Engineer: The target is small ribosomal subunit protein uS19c: MTRSLKKNPFVANHLLRKINKLNTKAEKNLIVTWSRASTIIPTMIGHTIAIHNGKEHLPIYITDRMVGHKLGEFAPTLNFRGHAKNDNKSRR

The starting minibinder is: SEEVERLAEDLGHGMVALGRALVKNKLVKSPEELAEKLLHNNAAILALAGYSPELAEFFRPYVEKASRELVEKGDLEKFREIARKGVEEVMSQ

Analyst: All structures and binding outcomes here are computed predictions, not measurements.

Engineer: The first variant has R to Q at position 6, in binder helix 1, and A to I at position 49, in helix 2. R6 forms a salt bridge with target D64, and A49 rests against target R65. Does the pair improve recognition?

Analyst: No, predicted recognition worsens, so the starting design stays. I49 still meets target R65, but Q6 has no stable contact. Losing the salt bridge is a plausible cost, though the two effects aren't separated.

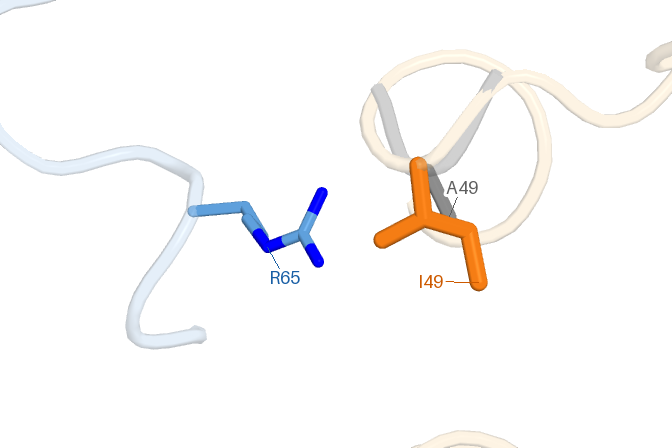
A to I at position 49 beside target R65, with the old side chain gray, the new one orange and target residues blue. Each close-up shows one of several predicted models, with close polar atoms joined by dashes; the discussion ignores those that don't recur across predictions.

Engineer: In helix 2, take I to Y at position 45 and L to W at position 48. I45 touches target T63, while L48 lies against target R65, M66, H69 and F74. Is this variant a weaker or stronger partner?

Analyst: Weaker, by prediction, so neither is kept. W48 has the same partners, and Y45 contacts target Y61 and M66, hydrogen bonding to the Y61 backbone. Elsewhere, binder D10 gains a salt bridge while R6 loses its own, suggesting that the bulky rings shift the fit.

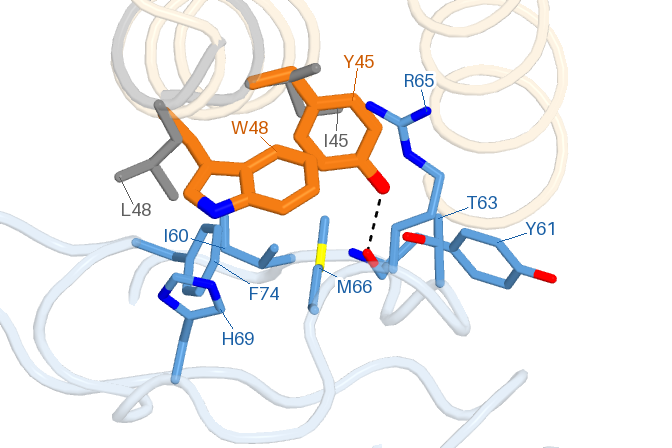
L to W at position 48 and I to Y at position 45 near target Y61, M66 and F74, with the old binder overlaid on the new pose.

Engineer: Helix 1 gets R to K at position 6 and L to F at position 22, where the originals pair with target D64 and touch target P59, respectively. Would dropping this variant mean missing a better binder?

Analyst: No, it is predicted to bind about the same, and the starting design stands. K6 keeps the salt bridge, although it sits near the like charge of target R65, and F22 still touches target P59. Both seem to fill the old roles.

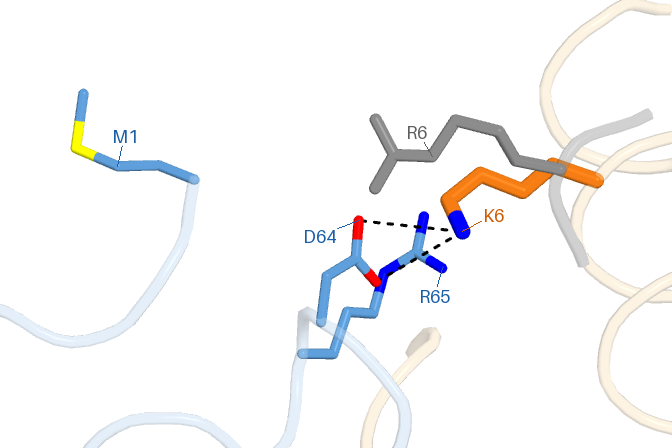
R to K at position 6, with target D64 and R65.

Engineer: What would you expect from H to E at position 13 with F to K at position 58? H13, in helix 1, leans on target Y61. F58, in helix 3, has no consistent target contact.

Analyst: Expect stronger binding, probably. This becomes the best design so far. E13 stays against target Y61 and adds a hydrogen bond, as suits a carboxylate beside tyrosine. That may help, but K58 could contribute indirectly despite having no stable contact either.

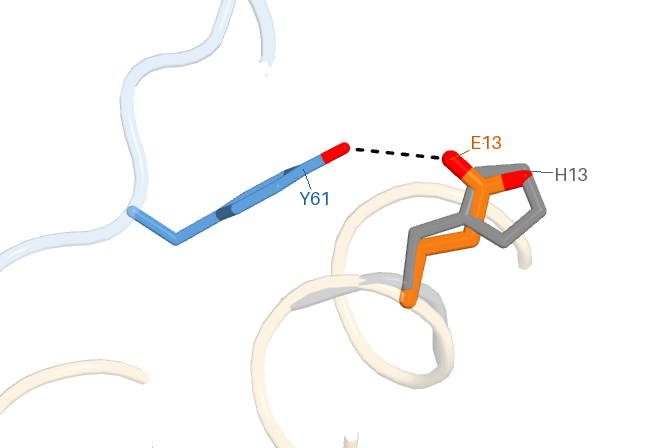
H to E at position 13, with target Y61.

Engineer: On that design come L to M at position 22 and L to V at position 48. L22 touches target P59, and L48 meets target R65, M66, H69 and F74. Do they improve recognition?

Analyst: Yes, modelled recognition improves, and both join E13 and K58 in the best design so far. M22 keeps target P59, while V48 keeps all its partners except H69. Binder E13 loses its hydrogen bond, and L18 leaves target T48. These contacts don't explain the gain; perhaps the smaller valine or flexible methionine fits more easily.

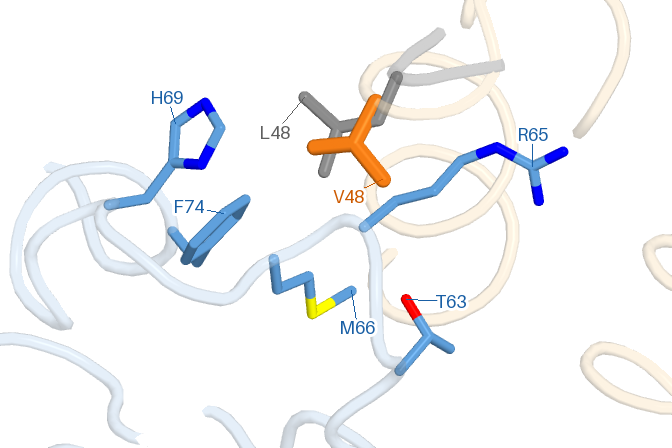
L to V at position 48 among target R65, M66, H69 and F74.

Engineer: Next are D to Q at position 10 and G to H at position 14, both in helix 1. D10 touches target T63, near the like charge of target D64, and G14 only grazes target Y61. Weaker or stronger?

Analyst: Far weaker, the prediction says, so both are discarded. Q10 keeps target T63 and H14 presses on target Y61, while binder A44 loses target F74. Glycine has no side chain, so a ring in its place may hold the surfaces apart.

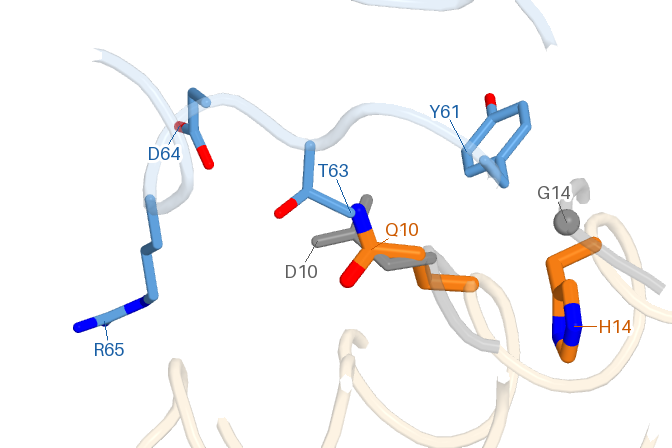
D to Q at position 10 and G to H at position 14, with target Y61, T63 and D64.

Engineer: Consider N to L at position 41, in helix 2, and P to M at position 53, in helix 3. N41 hydrogen bonds to the backbone of target Y61, and P53 has no regular partner. Would I miss a better binder by skipping them?

Analyst: No, computed binding is about the same, and neither carries forward. L41 lies against target I60 and Y61, and M53 reaches target K85. The added packing may offset the lost hydrogen bond.

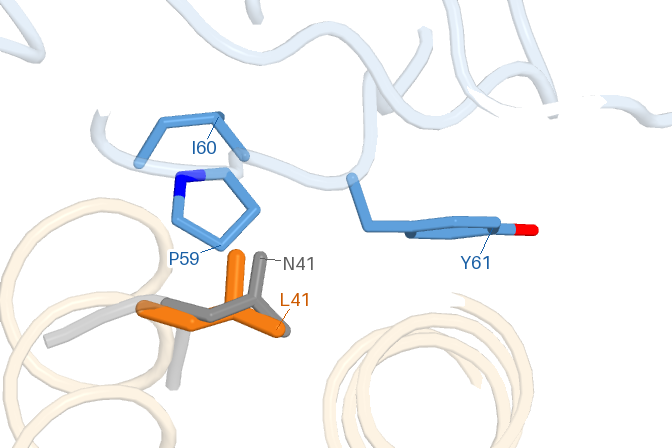
N to L at position 41, with target P59, I60 and Y61.

Engineer: What should I expect from H to W at position 40 plus P to E at position 53? H40, in helix 2, touches target L58 and hydrogen bonds to the backbone of target F74. P53 makes no lasting contact.

Analyst: Expect weaker binding, likely, so H40 and P53 stay. W40 retains the hydrogen bond but trades target L58 for P76, G82 and H83, and E53 also touches target H83. Those contacts toward the target's end may be poor compensation.

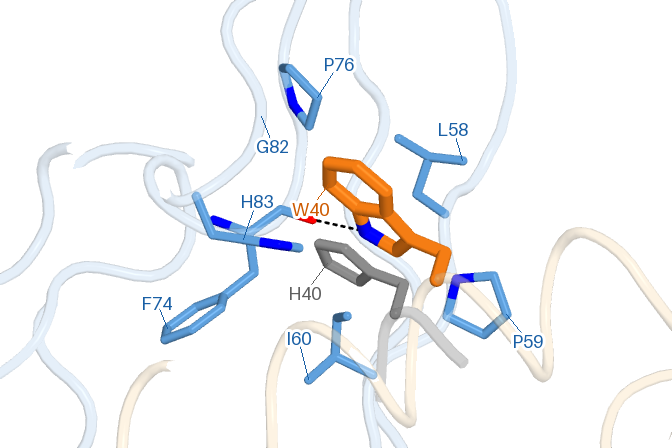
H to W at position 40, with target L58, F74, P76, G82 and H83.

Engineer: Now take D to V at position 10 and N to A at position 41, replacing the acid beside target T63 and D64 and the amide bonded to target Y61. Is recognition improved?

Analyst: No, predicted recognition is essentially unaffected, and neither is adopted. V10 touches target Y61 and T63, while A41 only brushes target P59 and I60. Binder L18 gains target T48, I60 and Y61, which might balance the missing hydrogen bond.

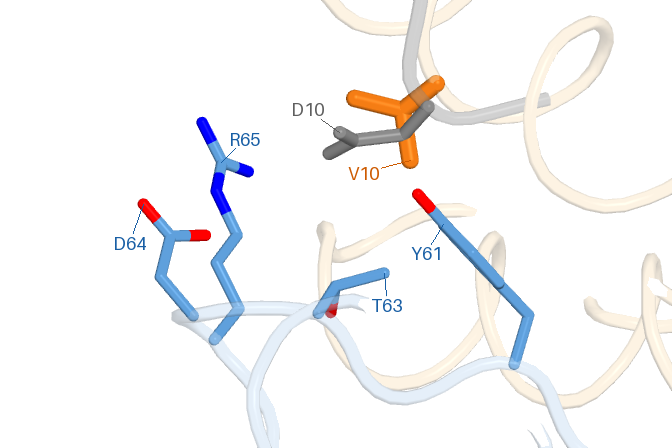
D to V at position 10, with target Y61, T63 and D64.

Engineer: Another variant has N to V at position 41 and A to E at position 44. In helix 2, N41 bonds to the target's Y61 backbone and A44 sits against target F74. Is it a weaker or stronger partner?

Analyst: Much weaker, it appears from the prediction, and it is set aside. No reliable binding pose emerges, so new contacts can't be assigned. Other variants tolerate losing N41, so I suspect the larger, charged glutamate beside a hydrophobic ring, though valine may share the blame.

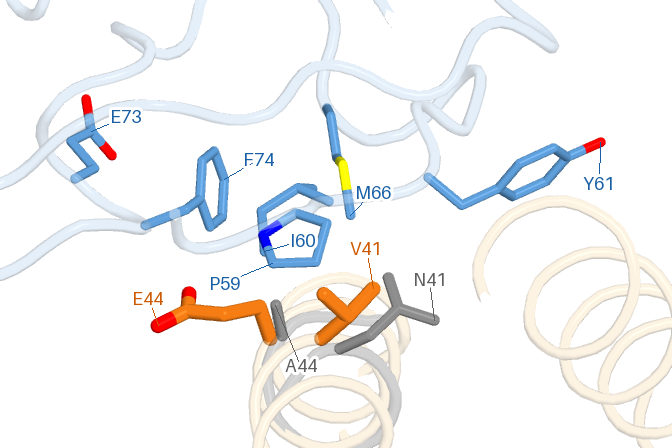
A to E at position 44 and N to V at position 41, overlaid on the earlier design's pose near target I60, Y61 and F74.

Engineer: I'm tempted to drop D to L at position 10 with E to M at position 13. D10 contacts target T63, and E13 contacts target Y61. Would I be passing up a better binder?

Analyst: No, modelled binding is about level, leaving the best design so far unchanged. L10 and M13 keep those respective partners. Neither negative charge seems essential, and removing the one near target D64 brings no evident gain in this pairing.

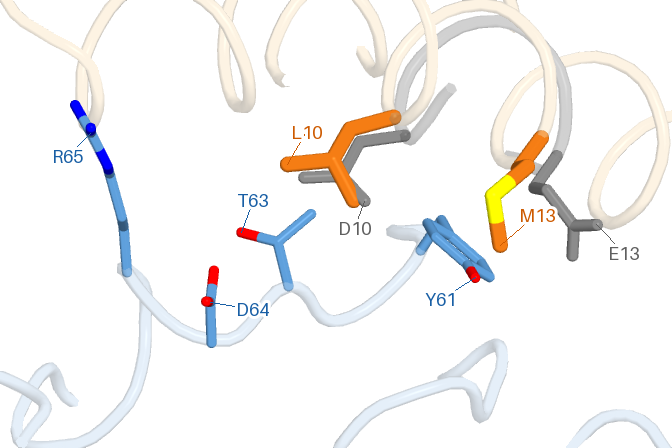
D to L at position 10 and E to M at position 13, with target Y61, T63 and D64.

Engineer: What would G to I at position 14 and L to Y at position 27 do? G14 skims target Y61, and L27, in the loop after helix 1, touches target L30.

Analyst: Expect far weaker binding, so neither is retained. I14 meets target Y61, and Y27 touches target L30 and H57. However, binder D10 loses target T63 and binder A21 loses target L30. Bulk at position 14 may again displace helix 1, although the tyrosine's effect isn't isolated.

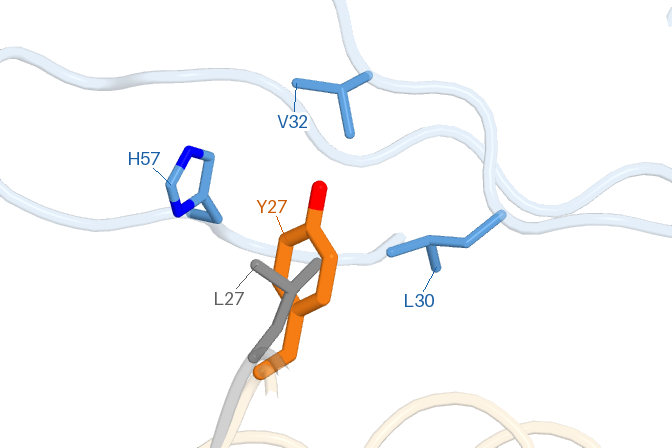
L to Y at position 27, with target L30, V32 and H57.

Engineer: Take L to Y at position 18 with N to L at position 41. L18, in helix 1, rests on target P59, and N41 bonds to the target's Y61 backbone. Does this confer better recognition?

Analyst: No, predicted recognition worsens sharply, and the variant is dropped. Its pose is too uncertain to read contacts from. Because L41 is tolerated in another pairing, Y18 is the likelier cause, perhaps being too large for the space beside target P59.

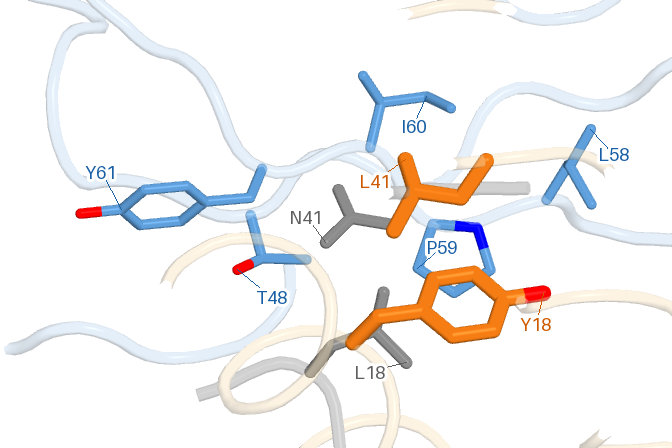
N to L at position 41 and L to Y at position 18, with target T48, P59, I60 and Y61.

Engineer: Suppose G to I at position 14 accompanies K to I at position 37. G14 hardly reaches target Y61. K37, in helix 2, forms a salt bridge with target E56, hydrogen bonds to the target's H57 backbone and touches its P59. A weaker or stronger partner?

Analyst: Far weaker in the prediction, so G14 and K37 remain. There is no dependable pose. Isoleucine cannot make lysine's polar interactions, but I14 also appears in another poor variant, so the cost of losing K37 alone is unknown.

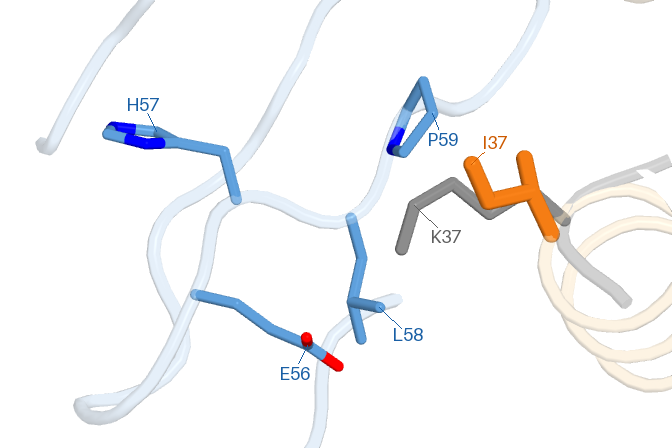
K to I at position 37, with target E56, H57 and P59.

Engineer: Helix 1 now gets E to Q at position 3 and L to F at position 18. E3 makes a salt bridge with target R65, and L18 touches target P59. Would omitting this variant cost me a better binder?

Analyst: No, drop it; predicted binding declines steeply. Q3 scarcely contacts target R65, while F18 stays on target P59. The lost salt bridge could matter, but as with tyrosine, an aromatic ring may fit poorly at position 18.

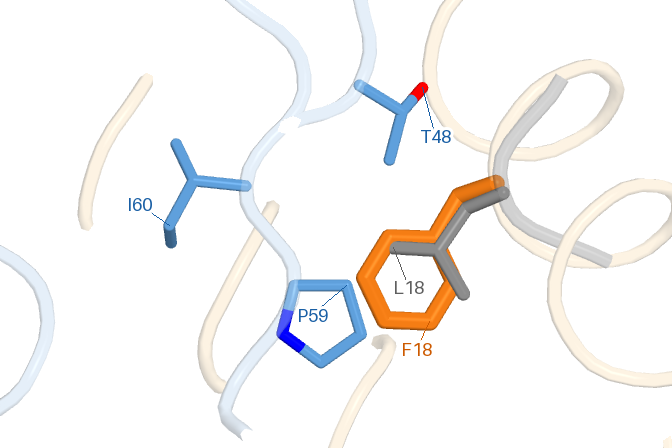
L to F at position 18, with target T48, P59 and I60.

Engineer: What would you expect from E to D at position 3 and N to R at position 25? E3 pairs with target R65, and N25, at the other end of helix 1, touches target L30.

Analyst: Expect roughly unchanged binding, so neither is taken up. D3 loses the salt bridge, while R25 keeps target L30 and hydrogen bonds to its backbone. Binder E13 also regains its bond to target Y61. The bridge seems dispensable or replaceable, which points toward F18 as the previous variant's problem.

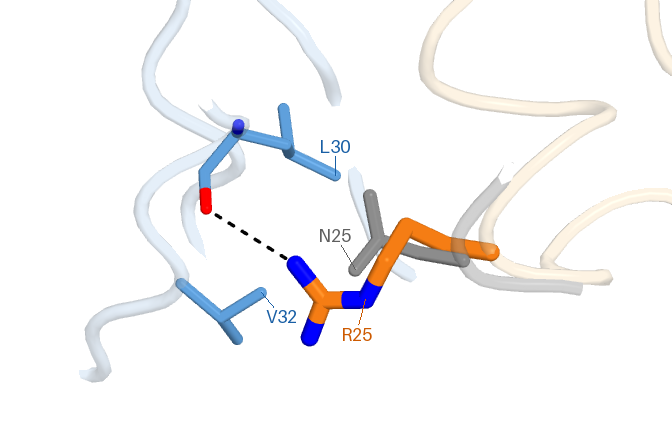
N to R at position 25, with target L30 and V32.

Engineer: Which design is best overall?

Analyst: The one with H to E at position 13, L to M at position 22, L to V at position 48 and F to K at position 58. It is predicted to bind far better than the start, with a confidently modelled interface: SEEVERLAEDLGEGMVALGRAMVKNKLVKSPEELAEKLLHNNAAILAVAGYSPELAEKFRPYVEKASRELVEKGDLEKFREIARKGVEEVMSQ

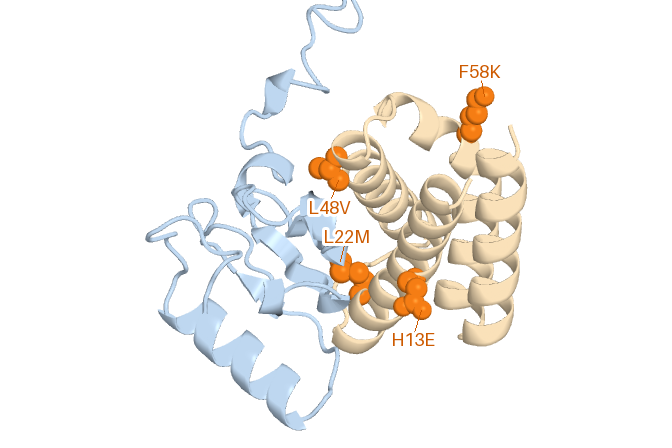
The whole final complex, with the target pale blue, the binder pale orange and side chains that differ from the start as orange spheres.

Engineer: So what does this target want from a binder?

Analyst: The predictions favor two closely fitting helices with modestly sized side chains. Helix 1 sets E13 and A17 against target Y61, aliphatic L18 and flexible M22 against target P59, and A21 and N25, helped by loop residue L27, against target L30. Helix 2 offers small to medium hydrophobic residues, A44, I45, V48 and A49, to the patch of target T63, R65, M66 and F74.

Around that packing, they favor positive charges at position 6 for target D64 and position 37 for target E56, and histidine at position 40 for target L58 and the F74 backbone. Binder positions 3, 10, 13 and 41 accept some changes in chemistry.

Since the substitutions come in pairs, single-position lessons are inferences. Still, the predictions favor keeping glycine at position 14 and avoiding aromatics at position 18, glutamate at position 44, tryptophan at position 40 and large rings together at positions 45 and 48. Extra contacts from bigger side chains do not reliably improve predicted binding.